Mutating a minibinder against a DUF4031 protein

The target is a DUF4031 domain-containing protein from Burkholderiaceae. Its binding site draws on helices, strands and loops, and mixes hydrophobic, polar and charged side chains.

Target sequence: MTVYVDDMYRYQVGRLGRMKMSHLIADTTDELLAMVRAIGVNPKWIQHAGTGDEHFDIALSKRAAAIAAGAVPVTYRQCGAMNKRRKVTGSLGSPNDAIEWLENFVAGRRKSRAPASITPVSPNNSS

Starting binder, 66 residues: QLYRFTLWQLFPIFTELDLEPPLAEDAEDEDDPADGGPPRTIPFKFTDEQIARIREIFGDERLVPV

Predicted structure:
């Protein structure tokens, strides 16, 4: 079972009143659902089920329960990178190389439009 | 200009633009345990340069004005 929980609760944007929220994702929907049942989160709150954005938002006490039940803690940067990799490739992959993967993906996206055809163009136009 | 985001929408922006959101100030670890819940939107302000990068990468539809 490979389930991940991020650390968004550490940041101001993750705080809503007394709620300290983080994201829970998993390699498969079945693993995700099994985890939320184990930690007492209602499965009906699943977001974007069956898509590359599938996740739950969980409070800090539920995050602690998830880690005790085997979820792997990741940073919000790792979680965001893994989510993008899932949307692009179909797989979350390992948190350990997720940020590097995203950096390479972002760099490749920018370069795909400006290949080396550097325009040999003459600076003078014949106007 | 302020735009409205869910938390799930914000963190790919932070990760793809390599931005660091502010840490929360309180050291209290207490919260209300919940069985989950619907996502919420929050207003957030980016610089004009960051807005241009968001529009390029994520599309205009990600930028919902407050």
């Amino acid at each position: 079972m490979t389930v991940y929980v991020d650390d968004m609760y550490r940041y101001q944007v993750g705080r809503l009143g007394r709620m300290k929220m983080s994201h829970l994702i998993a390699d498969t929907t079945d693993e995700l659902l099994a985890m939320v049942r184990a930690i007492g989160v209602n499965p009906k709150w699943i977001q974007h089920a069956g898509t590359g954005d599938e996740h739950f938002d969980i409070a800090l006490s539920k995050r602690a329960a998830a880690i005790a039940a085997g979820a792997v803690p990741v940073t919000y940067r790792q979680c965001g990178a893994m989510n993008k990799r899932r949307k692009v490739t179909g797989s979350l992959g390992s948190p350990n190389d997720a940020i590097e993967w995203l950096e390479n993906f972002v760099a490749g996206r920018r370069k795909s439009r400006a290949p080396a055809s550097i325009t040999p163009v003459s600076p003078n136009n014949s106007s | 200009q302020l735009y409205r985001f869910t938390l799930w929408q914000l963190f790919p922006i932070f990760t793809e633009l390599d931005l660091e959101p502010p840490l929360a100030e309180d050291a209290e670890d207490e919260d209300d345990p919940a069985d989950g819940g619907p996502p919420r939107t929050i207003p957030f302000k980016f610089t004009d340069e960051q807005i241009a990068r968001i529009r390029e990468i994520f599309g205009d539809e990600r930028l919902v004005p407050v």

All structures here, and all verdicts on whether binding rises, falls or holds, are computed rather than measured. Each mutant is made from and compared with the template, the best design so far, and its mutations are dropped unless it becomes the new template. Target residues are marked as such, and all others belong to the binder.

1. Problem: Trp8, in the first helix, lies against target His23, Ile25, Asp53, His55 and Asn83, hydrogen-bonding to the aspartate. Say whether Trp8→Tyr raises predicted binding. Solution: It doesn't; it lowers it sharply. No reliable pose emerges. Tyrosine probably cannot reproduce the indole's broad surface and hydrogen-bond geometry.

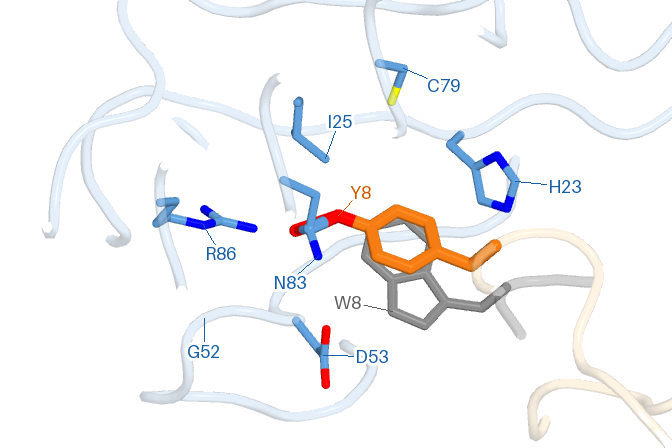
Trp8→Tyr near target His23, Ile25 and Asp53, with the old side chain gray, the new one orange and target residues blue. In every panel, a dashed line is a polar contact in that particular model; the text goes by what most predictions agree on, which may be fewer bonds.

2. Problem: Loop residue Asp26 forms a salt bridge with target Arg15. Choose one label for Asp26→Thr: beneficial, detrimental or neutral. Solution: Neutral, by prediction. Threonine makes no lasting contact, which suggests that the bridge contributes little.

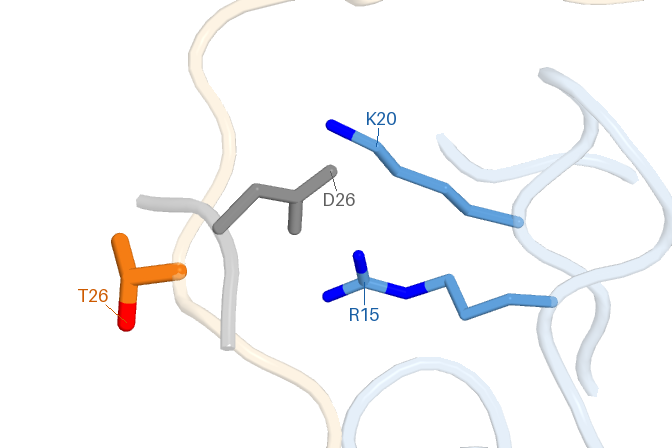
Asp26→Thr with target Arg15 and Lys20.

3. Problem: Loop residue Pro33 has no stable contact with the target. Does Pro33→Arg compromise recognition? Solution: No, predicted recognition is essentially unaffected. Arginine finds no partner either, which may explain the tolerance, although Glu16 loses contact with target Val106.

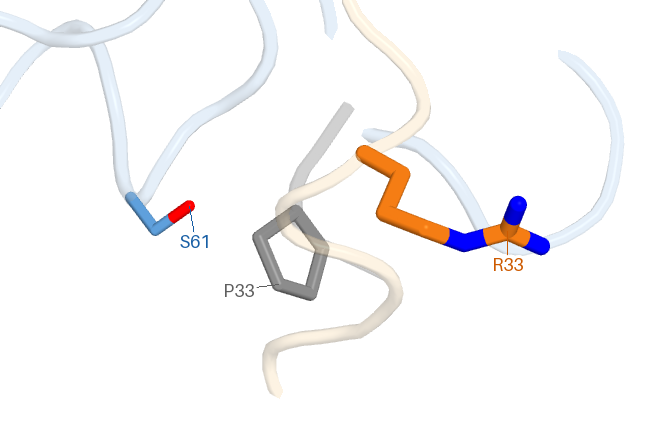
Pro33→Arg with target Ser61.

4. Problem: Loop residue Pro22 rests on target Gln12, and their backbones share a hydrogen bond. Does Pro22→Met undermine what the template does well? Solution: No, it keeps pace in the model. Methionine preserves both interactions, though Leu7 slips off target Met8 and His23. The backbone bond probably depends little on this side chain.

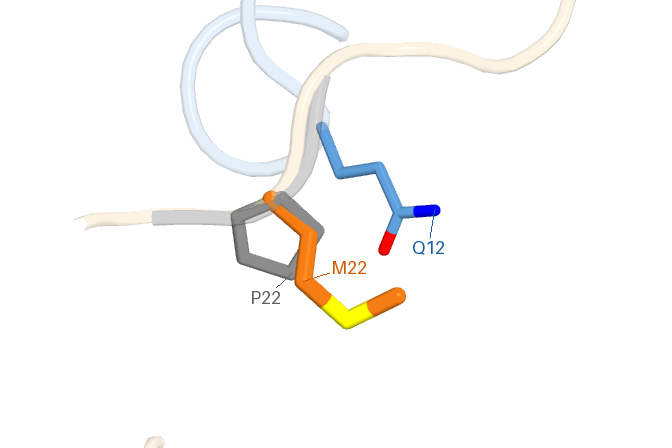
Pro22→Met beside target Gln12.

5. Problem: Loop residue Ala24 bonds backbone to backbone with target Arg10 and touches target Tyr11 and Arg15. Say whether Ala24→Tyr raises predicted binding. Solution: It doesn't; it lowers it. The binder cannot be placed with confidence, perhaps because a large ring does not fit where the backbones meet.

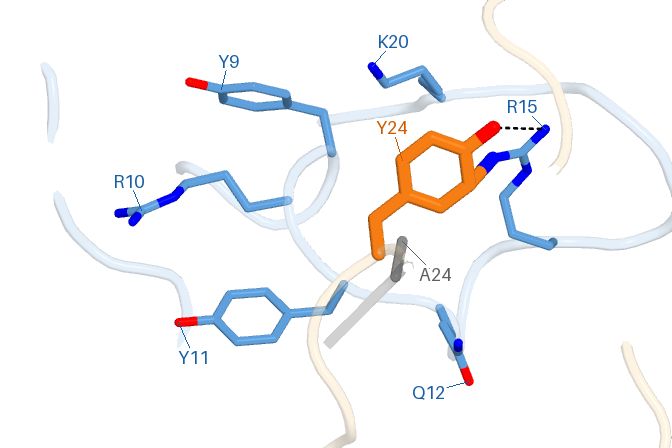
Ala24→Tyr among target Arg10, Tyr11 and Arg15.

6. Problem: In the loop, Glu30 grazes target Arg18 and Lys20, and Pro38 rests on target Trp45. Strand residue Phe44 touches target Val13. Is Glu30→Asp/Pro38→Ile/Phe44→Asp beneficial, detrimental or neutral? Solution: Strongly detrimental in the prediction, with no dependable pose. Placing a charge beside valine is a plausible cost, but the three effects cannot be separated.

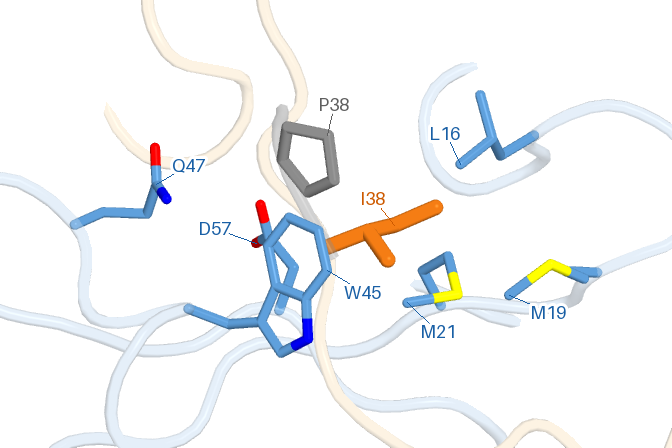
Pro38→Ile near target Trp45 and Gln47.

7. Problem: Leu7, in the first helix, contacts target Met8, Val13, Gly14 and His23. Does Leu7→Gln compromise recognition? Solution: No, predicted recognition improves greatly, and this mutant becomes the template. Glutamine sits against target Met8, Leu16 and Met21 and hydrogen-bonds to the backbone of target Val13 and Gly14. Its amide apparently satisfies polar groups that leucine can only cover.

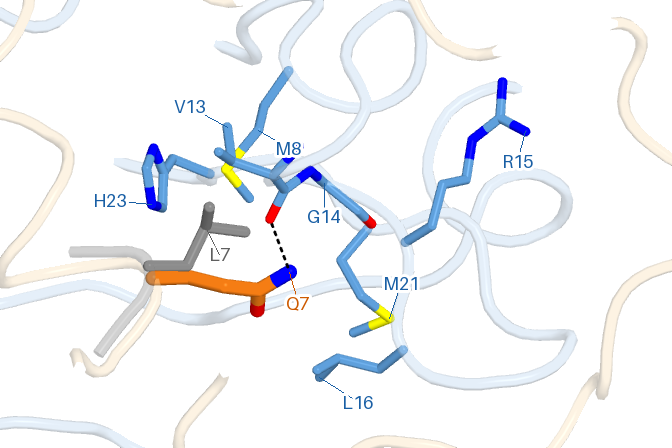
Leu7→Gln among target Met8, Val13, Gly14 and His23.

8. Problem: In the loop, the Glu28 backbone hydrogen-bonds to target Lys20, Asp35 bonds to target Trp45, and Gly36 brushes target Trp45 and Asp57. Does Glu28→Leu/Asp35→Ala/Gly36→Ser undermine the template's strengths? Solution: No, it builds on them in the model and becomes the template. Leu28 has no steady partner, Ala35 skims target Leu16, Met19 and Met21, and Ser36 settles against target Trp45. Gln7 trades its bonds to the target backbone for one to target His23. The new packing may help, but no single mutation can be credited.

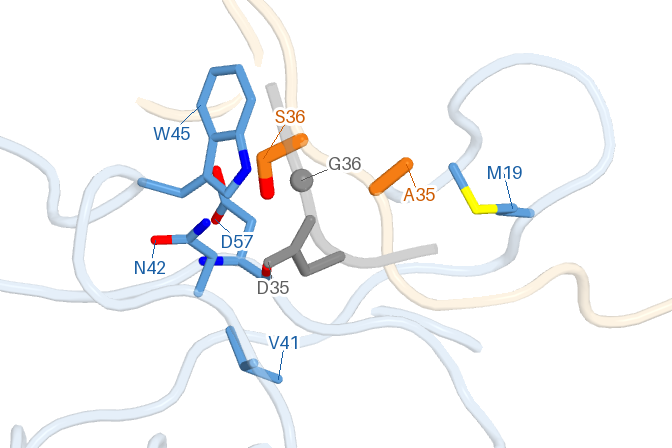
Asp35→Ala/Gly36→Ser near target Met19, Trp45 and Asp57.

9. Problem: Glu16, in the first helix, forms salt bridges with target Lys84 and Arg109. Say whether Glu16→Pro raises predicted binding. Solution: It doesn't; it lowers it severely, leaving the pose uncertain. Proline removes the charge and may also distort the helix.

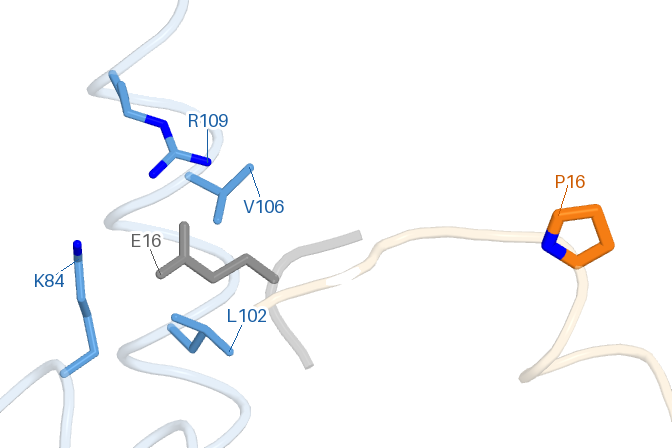
Glu16→Pro, laid onto the template's pose, near target Lys84 and Arg109.

10. Problem: Loop residue Leu23 lies against target Arg10 and Tyr11. Choose one label for Leu23→Pro: beneficial, detrimental or neutral. Solution: Highly detrimental, as computed. No trustworthy pose results. Proline likely sacrifices packing and constrains a stretch whose backbone pairs with the target's.

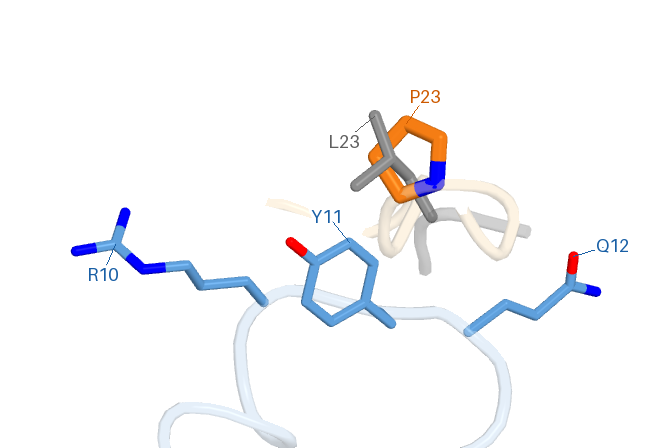
Leu23→Pro beside target Arg10, Tyr11 and Gln12.

11. Problem: Glu16 pairs with target Lys84 and Arg109, loop residue Asp29 grazes target Arg18 and Lys20, and Phe44 now has no steady contact. Does Glu16→Lys/Asp29→Phe/Phe44→Leu compromise recognition? Solution: Yes, predicted recognition suffers badly. In a shifted pose, Lys16 is unpartnered, Phe29 meets target Lys20 and Leu60, and Leu44 meets target Val13. Reversing the charge beside basic residues is a likely cause, though it is not tested alone.

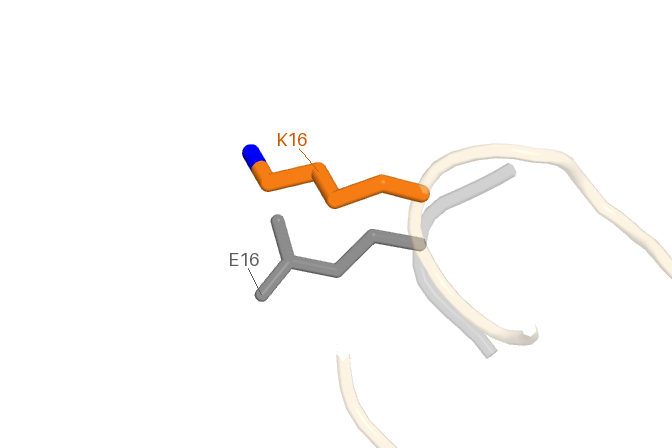
Glu16→Lys, with the old binder laid onto the new pose and no target residue close enough to draw.

12. Problem: Asp26 now only brushes target Arg15. Does Asp26→Trp undermine what the template does well? Solution: Yes, and severely, according to the model. Tryptophan lies against target Arg15, while Gln7 switches from target His23 to the target backbone. These contacts do not explain the loss. Since threonine is tolerated in the starting design, bulk may be the trouble.

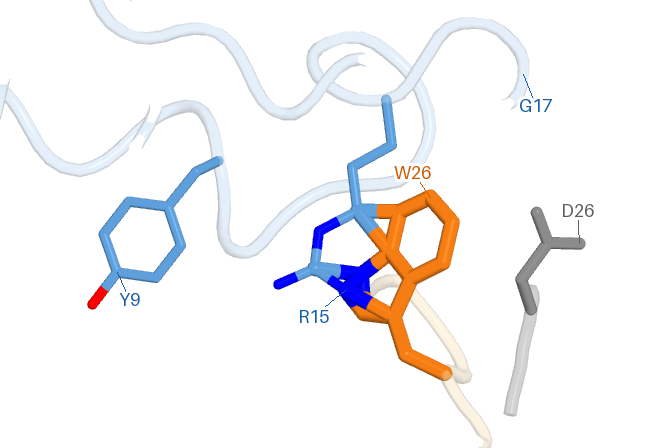
Asp26→Trp near target Tyr9, Arg15 and Gly17.

13. Problem: Gln7 touches target Met8 and hydrogen-bonds to target His23 and Asp57. In the loop, Asp29 skims target Arg18 and Lys20, and Asp31 bonds to target Ser61. Say whether Gln7→Leu/Asp29→Glu/Asp31→Thr raises predicted binding. Solution: It doesn't; it lowers it greatly. The pose moves, with Leu7 against target Val13, Gly14 and His23, Glu29 scarcely reaching target Arg18, and Thr31 disengaged. Lost hydrogen bonds probably contribute, but each mutation's share is unknown.

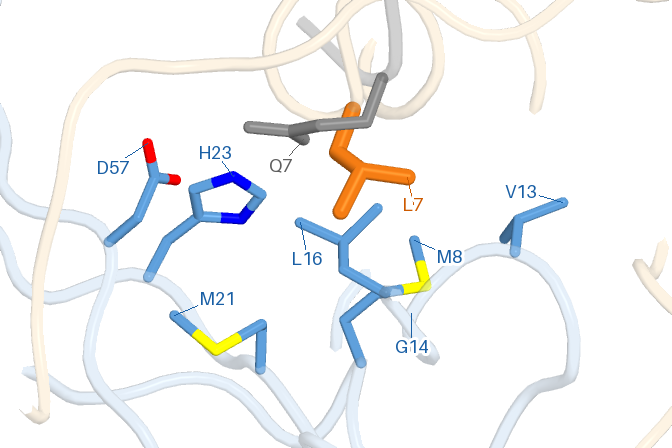
Gln7→Leu among target Val13, Gly14, His23 and Asp57.

14. Problem: Gln7 reaches target Met8, His23 and Asp57. Is Gln7→Ser beneficial, detrimental or neutral? Solution: Strongly detrimental, by prediction. Serine keeps the contact with target Met8 and the bond to target His23, but not the bond to target Asp57, and Phe11 and Thr15 lose some packing. Polarity seems insufficient without glutamine's length.

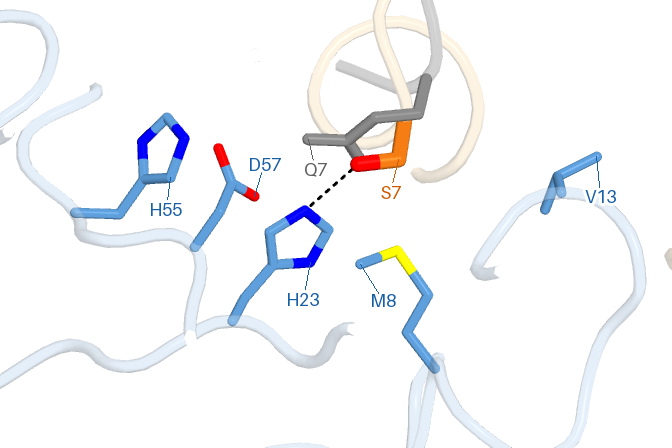
Gln7→Ser with target Met8, His23 and Asp57.

15. Problem: Helix residue Thr15 sits against target Tyr76, Arg77 and Gly80. Ala24 bonds to the backbone of target Arg10 and touches target Tyr11, while Phe44 lacks a steady partner. Does Thr15→Gln/Ala24→Glu/Phe44→Thr compromise recognition? Solution: Yes, modelled recognition falls steeply, and no pose is convincing. Larger side chains may crowd positions 15 and 24, although none of the mutations is isolated.

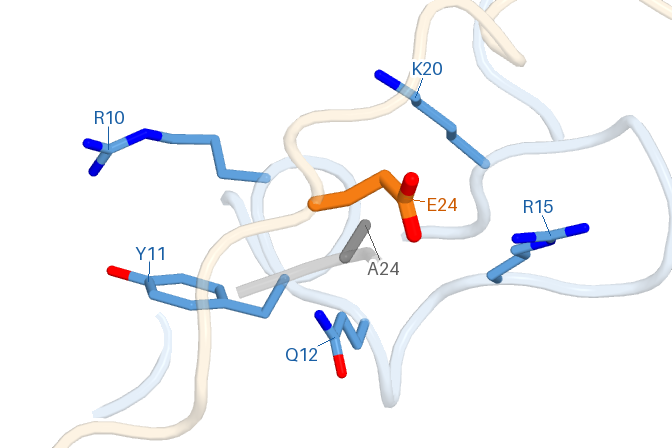
Ala24→Glu near target Arg10, Tyr11 and Gln12.

16. Problem: Gln7 bonds to target His23 and Asp57, Glu16 pairs with target Lys84 and Arg109, and loop residue Ala34 grazes target Val41. Does Gln7→Leu/Glu16→Asp/Ala34→Asp undermine the template's strengths? Solution: Yes, predicted binding weakens. The binder shifts, Leu7 rests on target Val13 and Gly14, and neither new aspartate holds a contact. Asp16 may be too short for the salt bridges, but the other mutations cloud that reading.

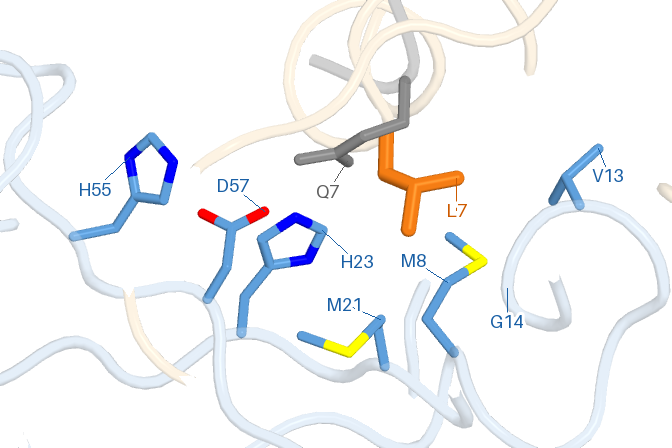
Gln7→Leu beside target Val13, Gly14 and His23.

17. Problem: Ile57, in the second helix, leans on target Arg109. Say whether Ile57→Lys raises predicted binding. Solution: It doesn't; it lowers it. Lysine puts a positive charge near target Arg109, which loses its salt bridge to Glu16. Repulsion is the likely reason.

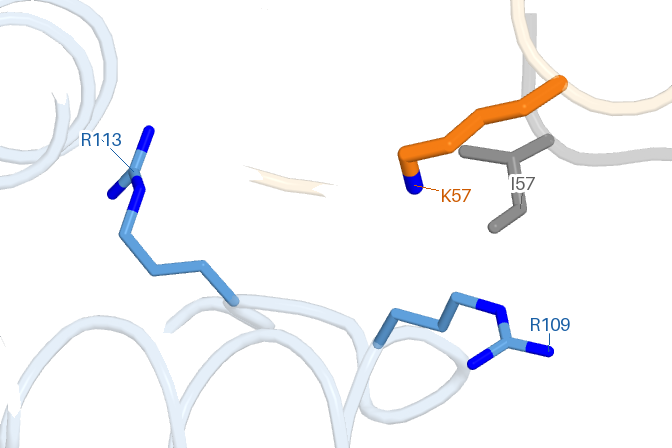
Ile57→Lys near target Arg109 and Arg113.

18. Problem: Gln7 touches target Met8 and bonds to target His23 and Asp57. Choose one label for Gln7→Leu alone: beneficial, detrimental or neutral. Solution: Highly detrimental in the model. Leucine contacts target Met8, Val13, Gly14 and His23 without hydrogen bonding. This isolated change supports the inference that packing cannot replace the amide.

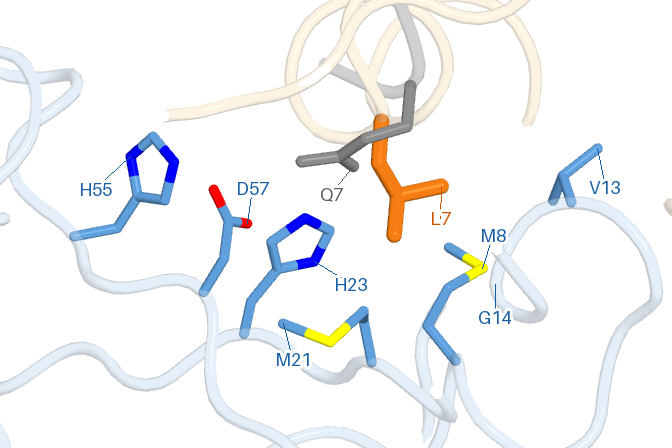
Gln7→Leu among target Met8, Val13, His23 and Asp57.

19. Problem: Phe11, in the first helix, nestles against target His23, Tyr76, Cys79 and Gly80. Does Phe11→Lys undermine what the template does well? Solution: No, it is predicted to build on it, and the mutant becomes the template. Lysine keeps those contacts, adding a salt bridge to target Asp6 and a hydrogen bond to target His23. Its hydrocarbon stem probably stands in for the ring while its charged tip reaches polar partners.

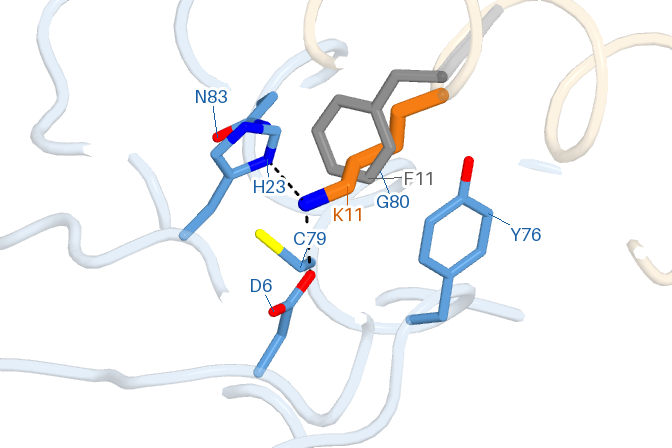
Phe11→Lys among target Asp6, His23, Tyr76 and Cys79.

The best design overall carries Leu7→Gln/Phe11→Lys/Glu28→Leu/Asp35→Ala/Gly36→Ser and is predicted to bind far better than the start.

Final sequence: QLYRFTQWQLKPIFTELDLEPPLAEDALDEDDPAASGPPRTIPFKFTDEQIARIREIFGDERLVPV

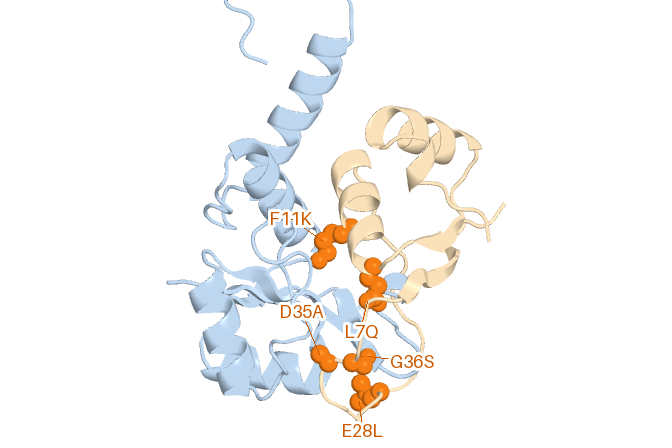
The final complex, with the target pale blue, the binder pale orange and side chains that differ from the start as orange spheres.

The predictions favor a first helix that combines packing with well-placed polar groups. Position 7 prefers glutamine to leucine or serine, apparently for its reach and its hydrogen bonds, which in the final design go to the backbone of target Val13 and Gly14. Position 8 prefers tryptophan to tyrosine, and position 11 prefers a lysine that reaches target Asp6. Glutamate suits position 16, facing target Lys84 and Arg109, with uncharged Ile57 against the same arginine.

In the loop, the models favor keeping Leu23 and a small Ala24, where the backbone pairs with target Arg10 and Gln12. Leu28, Ala35 and Ser36 are supported only as a set, while Met22, Thr26 and Arg33 are each tolerated in the starting design. The predictions argue against proline at 16 or 23, large aromatic rings at 24 or 26, and positive charge near target Arg109.